Replacements in an antibody Fv against a UPF0102 protein

An aspartate in a loop just beyond a helix marks this site, with arginines on either side of it. The target is the UPF0102 protein HMPREF0043_01988 from Actinomycetaceae, or possibly one domain of it. Every structure and binding outcome described here is computed, not measured.

Target sequence: MSFTVPALSVDAGARELGEWGEEVAARLLTAHGYAVLARNWRCRHGELDIVASAPAASTVVGVEVKTRRKGGRVGAIEAVSPEKAARLRRLLAAWADEHDARCDRLRVDLLAITVDDAGECLVEHVEGLS

Starting Fv: VH: QVQLTESGPGLVAPSQSLSITCTVSGFSLSKRSLHWVRQPPGKGLEWLVVIWKDGGSTYNSALKSRLSISKDNSKSQVFLKMNSLQTDDTAMYYCARNRLMQYWGQGTTLTVSS VL: DIELTQSPATLSVTPGDSVSLSCRASQSVYLLIHWYQQKSHESPRLLIKYESELESGIPSRFSGSGSGTDFTLSINSVETEDFGMYFCQQSYDLPYTFGGGTKLEIK

In silico complex, binder last:
Amino acid sequence: MSFTVPALSVDAGARELGEWGEEVAARLLTAHGYAVLARNWRCRHGELDIVASAPAASTVVGVEVKTRRKGGRVGAIEAVSPEKAARLRRLLAAWADEHDARCDRLRVDLLAITVDDAGECLVEHVEGLS
Amino acid sequence: QVQLTESGPGLVAPSQSLSITCTVSGFSLSKRSLHWVRQPPGKGLEWLVVIWKDGGSTYNSALKSRLSISKDNSKSQVFLKMNSLQTDDTAMYYCARNRLMQYWGQGTTLTVSS
Amino acid sequence: DIELTQSPATLSVTPGDSVSLSCRASQSVYLLIHWYQQKSHESPRLLIKYESELESGIPSRFSGSGSGTDFTLSINSVETEDFGMYFCQQSYDLPYTFGGGTKLEIK
């Protein structure tokens, strides 16, 4: 499975890095057969980074995207707390209610991206946060 | 003002089939899903089926072989057809809007009796 | 199918009492539980959505809480207009299912 990673400036700040990571996430999901339904969706409960439909299933997925540079003092991507997962699920339900979306089940995922100075990235997809 | 109104034949003999209609106003069926729920006399609520805004449908598996749902967006109507009716299909039949079922019609009574 | 079990089946109270109604799910439904009120000869009316959120126009004496499998609807100081049936409903998975109901009646 292949997809094109977008260019990232070595001088990119936090905002540009986050936007880049979200684009990488969207392309990765599409390459794996997901259909992206929304990006950066906001409501009174907060913000969802990506809403997508999973392949071969009637499951709508809210995806939290976390992006970090390699080589800092930070190691592993911080796990999503049960409280954060519940909030993300409420946000996904709000999206589904507003769009009256077809789905048998709602799921919340984490997509963690680590990028090095050469532009190489490691992506970890955690399906189904509790 | 969102409004849903159910209508149907009222009384039907066993083994027959029927069609119950939900007529809606104040919104478009091309943008909202519609659910059917029934309630036997003195009993609880049973979810039957949803027709999604795209025209797809999902049925309660216990009743799937006897139900079909369709809609006409231009007439603002949703149709529930039930086959092979039995006396235990006697109930109040409601339509309700959205995944959350925030808006309900007044219901229409179906009595299945010889 | 996800089974919802409501208890008690009937709750007899005097206006002004505070009460709690229970709903237990056969598996976790997370916060995807909703509560409806149904008065005699009326359609169900959504009271609480997503475990604890009051629907617009619902008095603040109603509240909800839960733990993914065990859910409670609370009414602080019951008023005469509150008597009727109460149902929980899960929207986690199709088919959507309802509890058997709790009848709130005057003592």

HC and LC mark the antibody's heavy and light chain residues, numbered sequentially along each chain; residues without a chain label are the target's. Each mutant is built on and compared with the reference, the best design so far.

(1) Under HC p.Asn98Arg with LC p.Asp93Gln/p.Leu94Glu, the interface is predicted to become far weaker. HC Arg98 trades packing on Asp100 for a salt bridge to Asp97. However, LC Gln93 loses the salt bridge to Arg105, and LC Glu94 puts a negative charge beside Asp104, where leucine had packed. These two changes in CDR-L3 probably outweigh the new bridge.

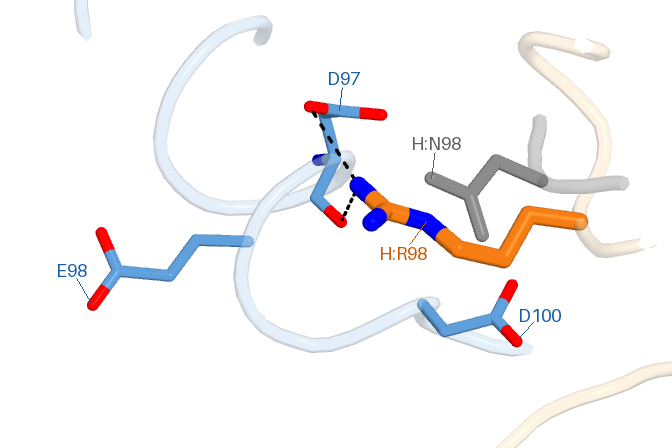
HC p.Asn98Arg near Asp97, Glu98 and Asp100, with the old side chain gray, the new one orange and target residues blue. In every panel, a dashed line is a polar contact in that particular model; a bond that most other predictions lack is treated as absent in the text.

(2) Taken alone, LC p.Leu94Met is expected to bind more tightly than the reference. Methionine packs on Asp104 as leucine did, while HC Asn98 loses its packing on Asp100. The flexible side chain may fit better, but the contacts do not explain the gain. This mutant becomes the reference.

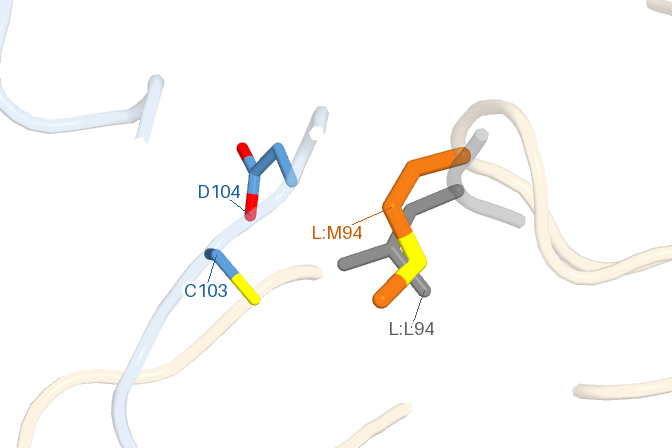
LC p.Leu94Met near Cys103 and Asp104.

(3) For LC p.Leu31Gly/p.Tyr92Leu, affinity is estimated to be lower than that of the reference. LC Leu31, in CDR-L1, lay against Arg89 and Arg90 on the helix, whereas glycine makes no steady contact. LC position 92 only brushes the target with either side chain. Lost packing on the arginines' hydrocarbon stems is the likelier cause.

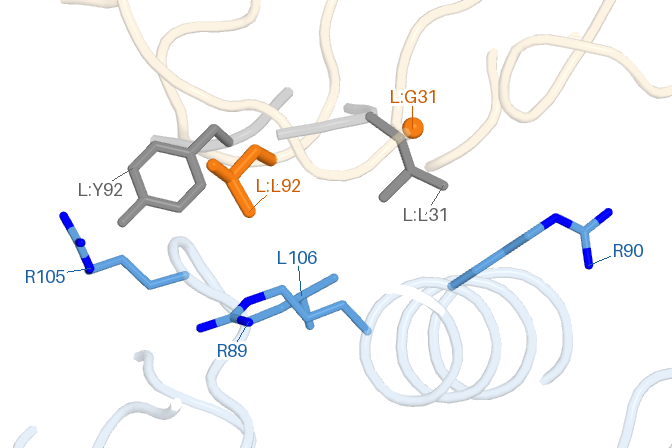
LC p.Leu31Gly/p.Tyr92Leu near Arg89, Arg90, Arg105 and Leu106.

(4) With LC p.Leu32Tyr/p.Tyr92Leu, the model indicates a stronger interface. LC Leu32 only grazed Ala93, but tyrosine packs on Arg89 and Leu106 and hydrogen-bonds to the Arg89 backbone. LC Leu92 now forms a backbone-to-backbone hydrogen bond with Leu106 on the strand. The same leucine made no such bond in mutant 3, so the pair may cooperate. Both replacements enter the reference.

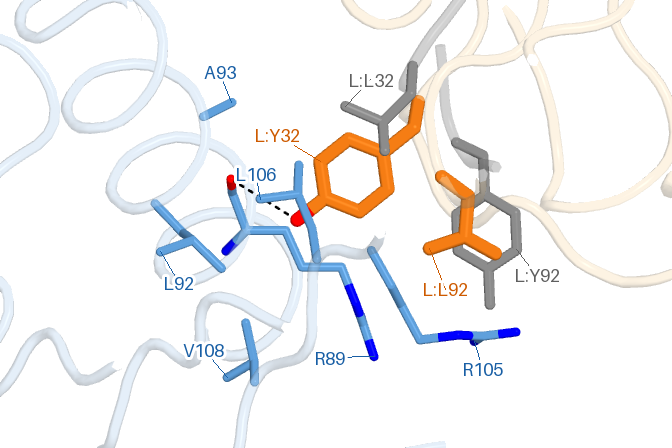
LC p.Leu32Tyr/p.Tyr92Leu near Arg89, Ala93, Arg105 and Leu106.

(5) The combination of HC p.Gly56Lys and LC p.Tyr30Phe/p.Leu92Val is predicted to be roughly neutral for affinity. LC Phe30 keeps the packing on Arg89, but LC Val92 loses the backbone bond to Leu106, and LC Met94 loses one to Asp104. In CDR-H2, HC Lys56 packs on Arg102, which glycine hardly reached, and HC Asp54 gains a salt bridge to it. Gains and losses may cancel; the reference stands.

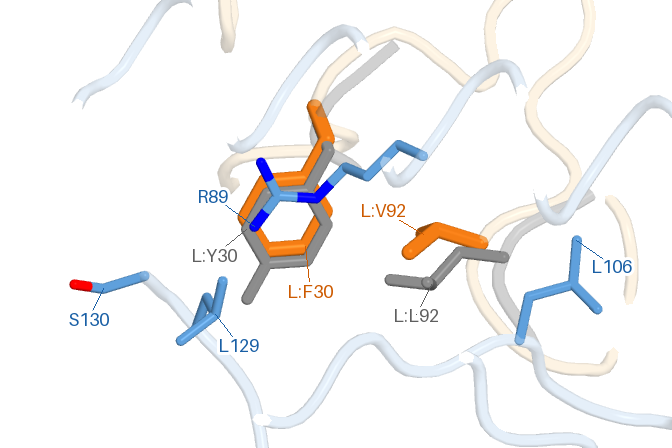
LC p.Tyr30Phe/p.Leu92Val near Arg89, Leu106, Leu129 and Ser130.

(6) HC p.Ser57Glu with LC p.Leu31Pro hardly moves predicted binding. HC Glu57, like the serine, only skims Arg102. LC Pro31 gives up Ala86 but still packs on Arg89 and Arg90, suggesting that a compact nonpolar residue can serve here. Neither replacement is kept.

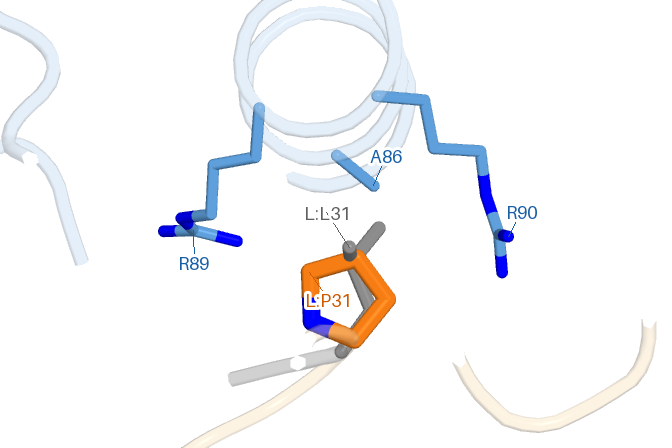
LC p.Leu31Pro near Ala86, Arg89 and Arg90.

(7) Under HC p.Asn98Ser/p.Arg99Ile with LC p.Asp93Glu, the modelled interface becomes stronger. In CDR-H3, HC Ser98 hydrogen-bonds to Asp100, which asparagine scarcely contacted. HC Ile99 gives up the arginine's salt bridge to Asp97 but keeps the packing on Ala96 and the backbone bond to Asp100. LC Glu93 preserves the bridge to Arg105, while HC Arg32 and HC Thr58 gain hydrogen bonds. A closer fit around Asp100 may contribute, though no replacement is tested alone. All three enter the reference.

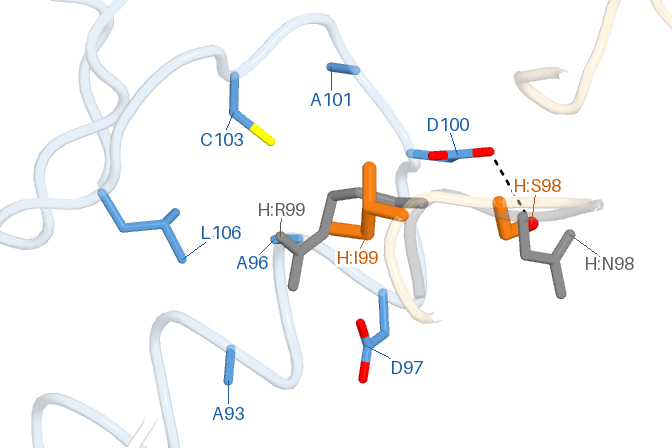
HC p.Asn98Ser/p.Arg99Ile near Ala96, Asp97, Asp100 and Ala101.

(8) The mutant combining HC p.Thr58Gln and LC p.Leu31Asp/p.Tyr50Trp is expected to bind far less tightly. HC Gln58 loses the threonine's hydrogen bonds to Arg102 and Asp104. LC Asp31 abandons the packing on the helix and forms no salt bridge, despite the nearby arginines. In CDR-L2, LC Trp50 still packs on Ala93, but the tyrosine's bonds to Arg90 and Asp97 are gone. Any of these losses could contribute.

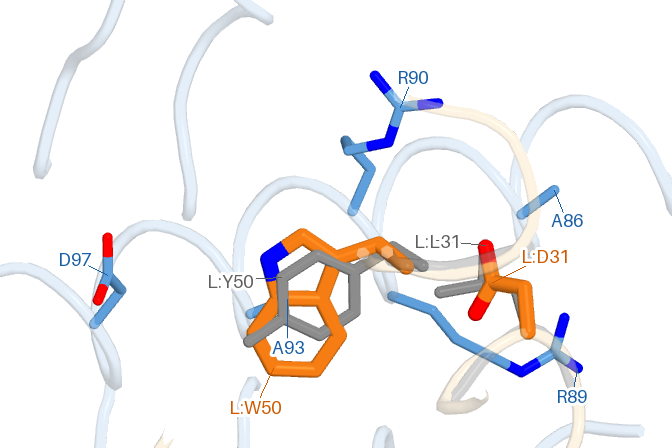
LC p.Leu31Asp/p.Tyr50Trp near Ala86, Arg89, Arg90, Ala93 and Asp97.

(9) For HC p.Ser57Thr, estimated affinity is close to that of the reference. This position now bonds to Arg102 through its own backbone, which threonine does as readily as serine. Serine stays.

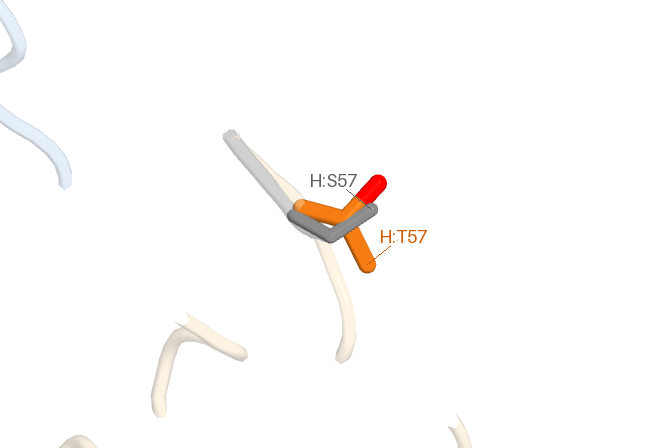
HC p.Ser57Thr, with no target residue near enough to be drawn.

(10) With HC p.Trp52Val and LC p.Tyr32His, the model indicates a far weaker interface. No reliable pose emerges, so the new contacts are unknown. HC Trp52 had covered Ala101, Arg102 and Cys103, and LC Tyr32 had spanned Arg89 and Leu106. Shrinking both probably removes support from two parts of the site at once.

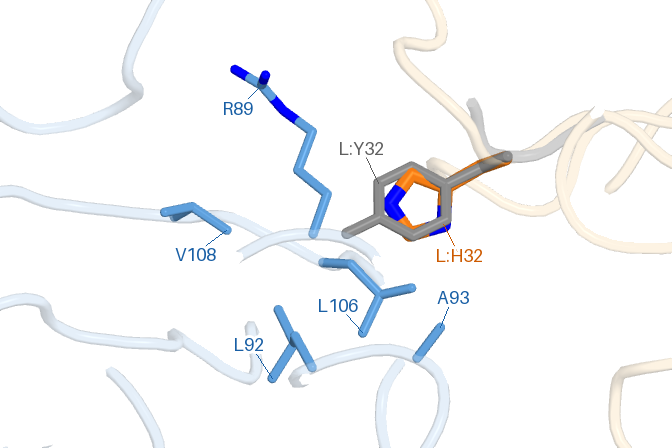
LC p.Tyr32His, laid onto the reference pose, near Arg89, Ala93 and Leu106.

(11) The triple replacement LC p.Leu31Phe/p.Tyr32Phe/p.Leu92Met greatly reduces predicted affinity. Both phenylalanines still pack on the helix, but LC Phe32 lacks the hydroxyl to bond with the Arg89 backbone. LC Met92 loses the backbone bond and packing with Leu106, and neighboring bonds to Arg90 and Leu129 disappear. Nonpolar bulk apparently cannot stand in for this hydrogen-bond network.

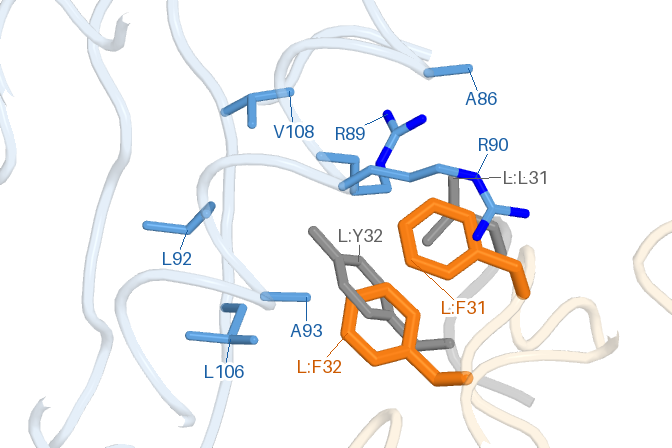
LC p.Leu31Phe/p.Tyr32Phe near Ala86, Arg89, Arg90, Ala93 and Leu106.

(12) HC p.Thr58Ser with LC p.Tyr32Thr/p.Leu92Asp severely impairs modelled binding. HC Ser58 keeps only the bond to Asp104, and LC Thr32 loses the tyrosine's packing and hydrogen bond. LC Asp92 exchanges its hold on Leu106 for a salt bridge to Arg89. As in mutant 1, a new charge pair seems poor compensation for the contacts lost.

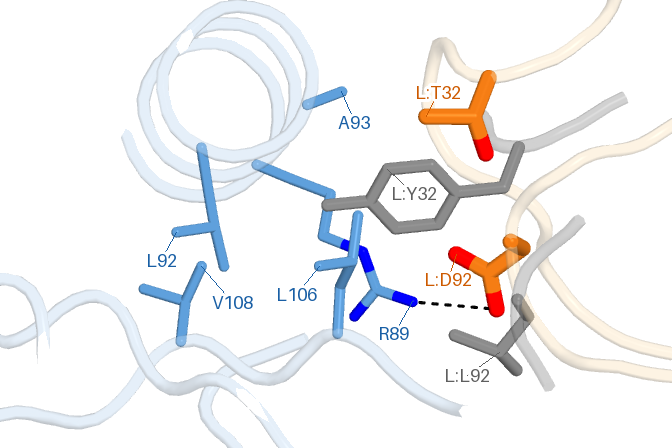
LC p.Tyr32Thr/p.Leu92Asp near Arg89, Ala93, Leu106 and Val108.

(13) Under LC p.Ser91Lys, the predicted interface becomes neither clearly stronger nor weaker. Both side chains only graze Leu106, which may explain the tolerance. Elsewhere, HC Ser98 loses its bond to Asp100 while LC Glu51 gains a bridge to Arg90. The reference is unchanged.

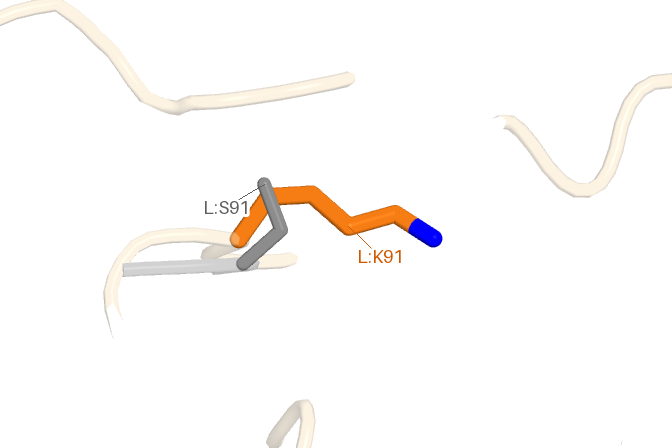
LC p.Ser91Lys, with no target residue near enough to be drawn.

(14) Taken alone, HC p.Trp52Gln is expected to bind far less tightly. Glutamine packs only on Arg102, losing Ala101 and Cys103. This single replacement isolates the tryptophan, whose broad ring appears necessary to cover the loop, consistent with mutant 10.

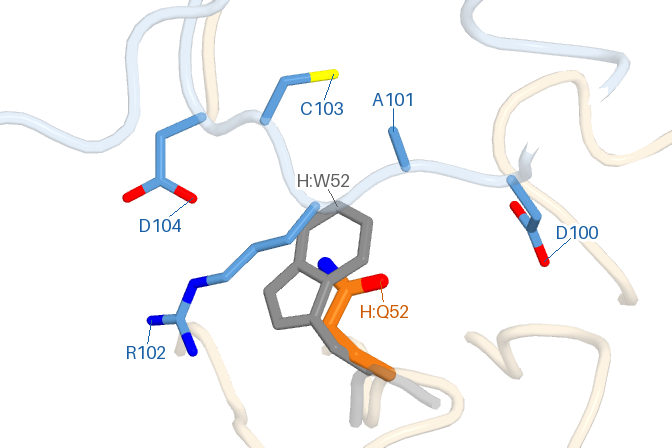
HC p.Trp52Gln near Asp100, Ala101, Arg102, Cys103 and Asp104.

(15) For HC p.Lys53Thr with LC p.Met94Leu, estimated affinity stays close to that of the reference. HC Thr53 loses the lysine's bond to the His99 backbone, and HC Ile99 loses its bond to Asp100. LC Leu94 matches methionine's packing and backbone bond with Asp104, so methionine's earlier advantage may depend on context. Neither replacement is kept.

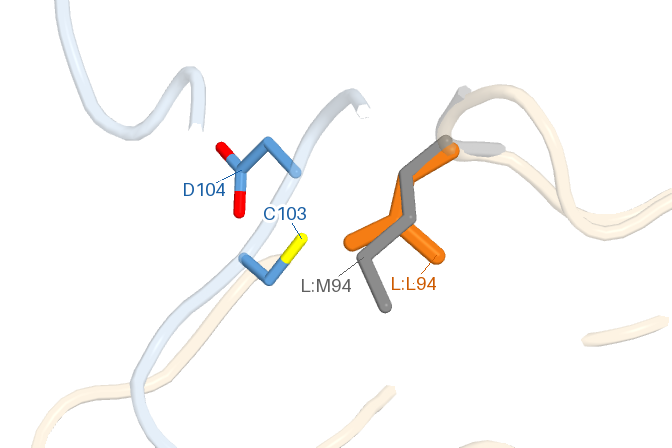
LC p.Met94Leu near Cys103 and Asp104.

The best design is mutant 7, which carries HC p.Asn98Ser/p.Arg99Ile and LC p.Leu32Tyr/p.Tyr92Leu/p.Asp93Glu/p.Leu94Met. Its interface is modelled with confidence, and it is predicted to bind far better than the starting Fv.

Final Fv: VH: QVQLTESGPGLVAPSQSLSITCTVSGFSLSKRSLHWVRQPPGKGLEWLVVIWKDGGSTYNSALKSRLSISKDNSKSQVFLKMNSLQTDDTAMYYCARSILMQYWGQGTTLTVSS VL: DIELTQSPATLSVTPGDSVSLSCRASQSVYLYIHWYQQKSHESPRLLIKYESELESGIPSRFSGSGSGTDFTLSINSVETEDFGMYFCQQSLEMPYTFGGGTKLEIK

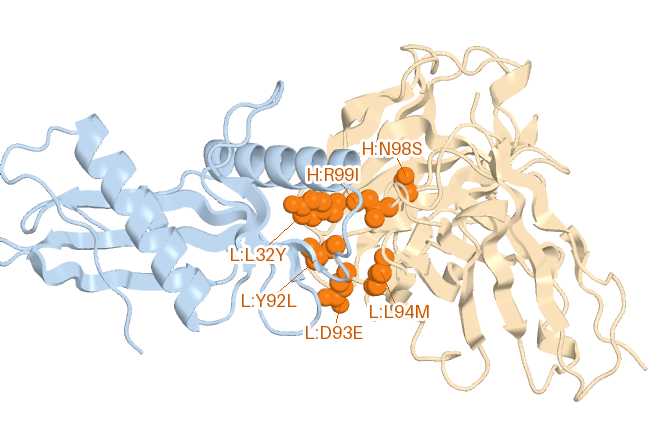
The final complex, with the target pale blue, the Fv pale orange and side chains that differ from the start as orange spheres.

Along the target's loop, the predictions favor tryptophan at HC 52, the best-isolated requirement, and threonine at HC 58. Around Asp100, they favor small hydroxyl side chains at HC 33 and 98, with isoleucine at HC 99 against Ala96. Along the helix, they favor nonpolar packing at LC 31 and hydrogen-bonding tyrosines at LC 32 and 50. At the strand, they favor leucine at LC 92, an acid at LC 93 facing Arg105, and methionine or leucine at LC 94. HC 57 and LC 91 tolerate the changes tried.

The predictions argue against shrinking HC Trp52 and, on the evidence of combined replacements, against removing the LC Tyr32 hydroxyl, placing an acid beside Asp104, or giving up close packing and backbone bonds for an extra salt bridge.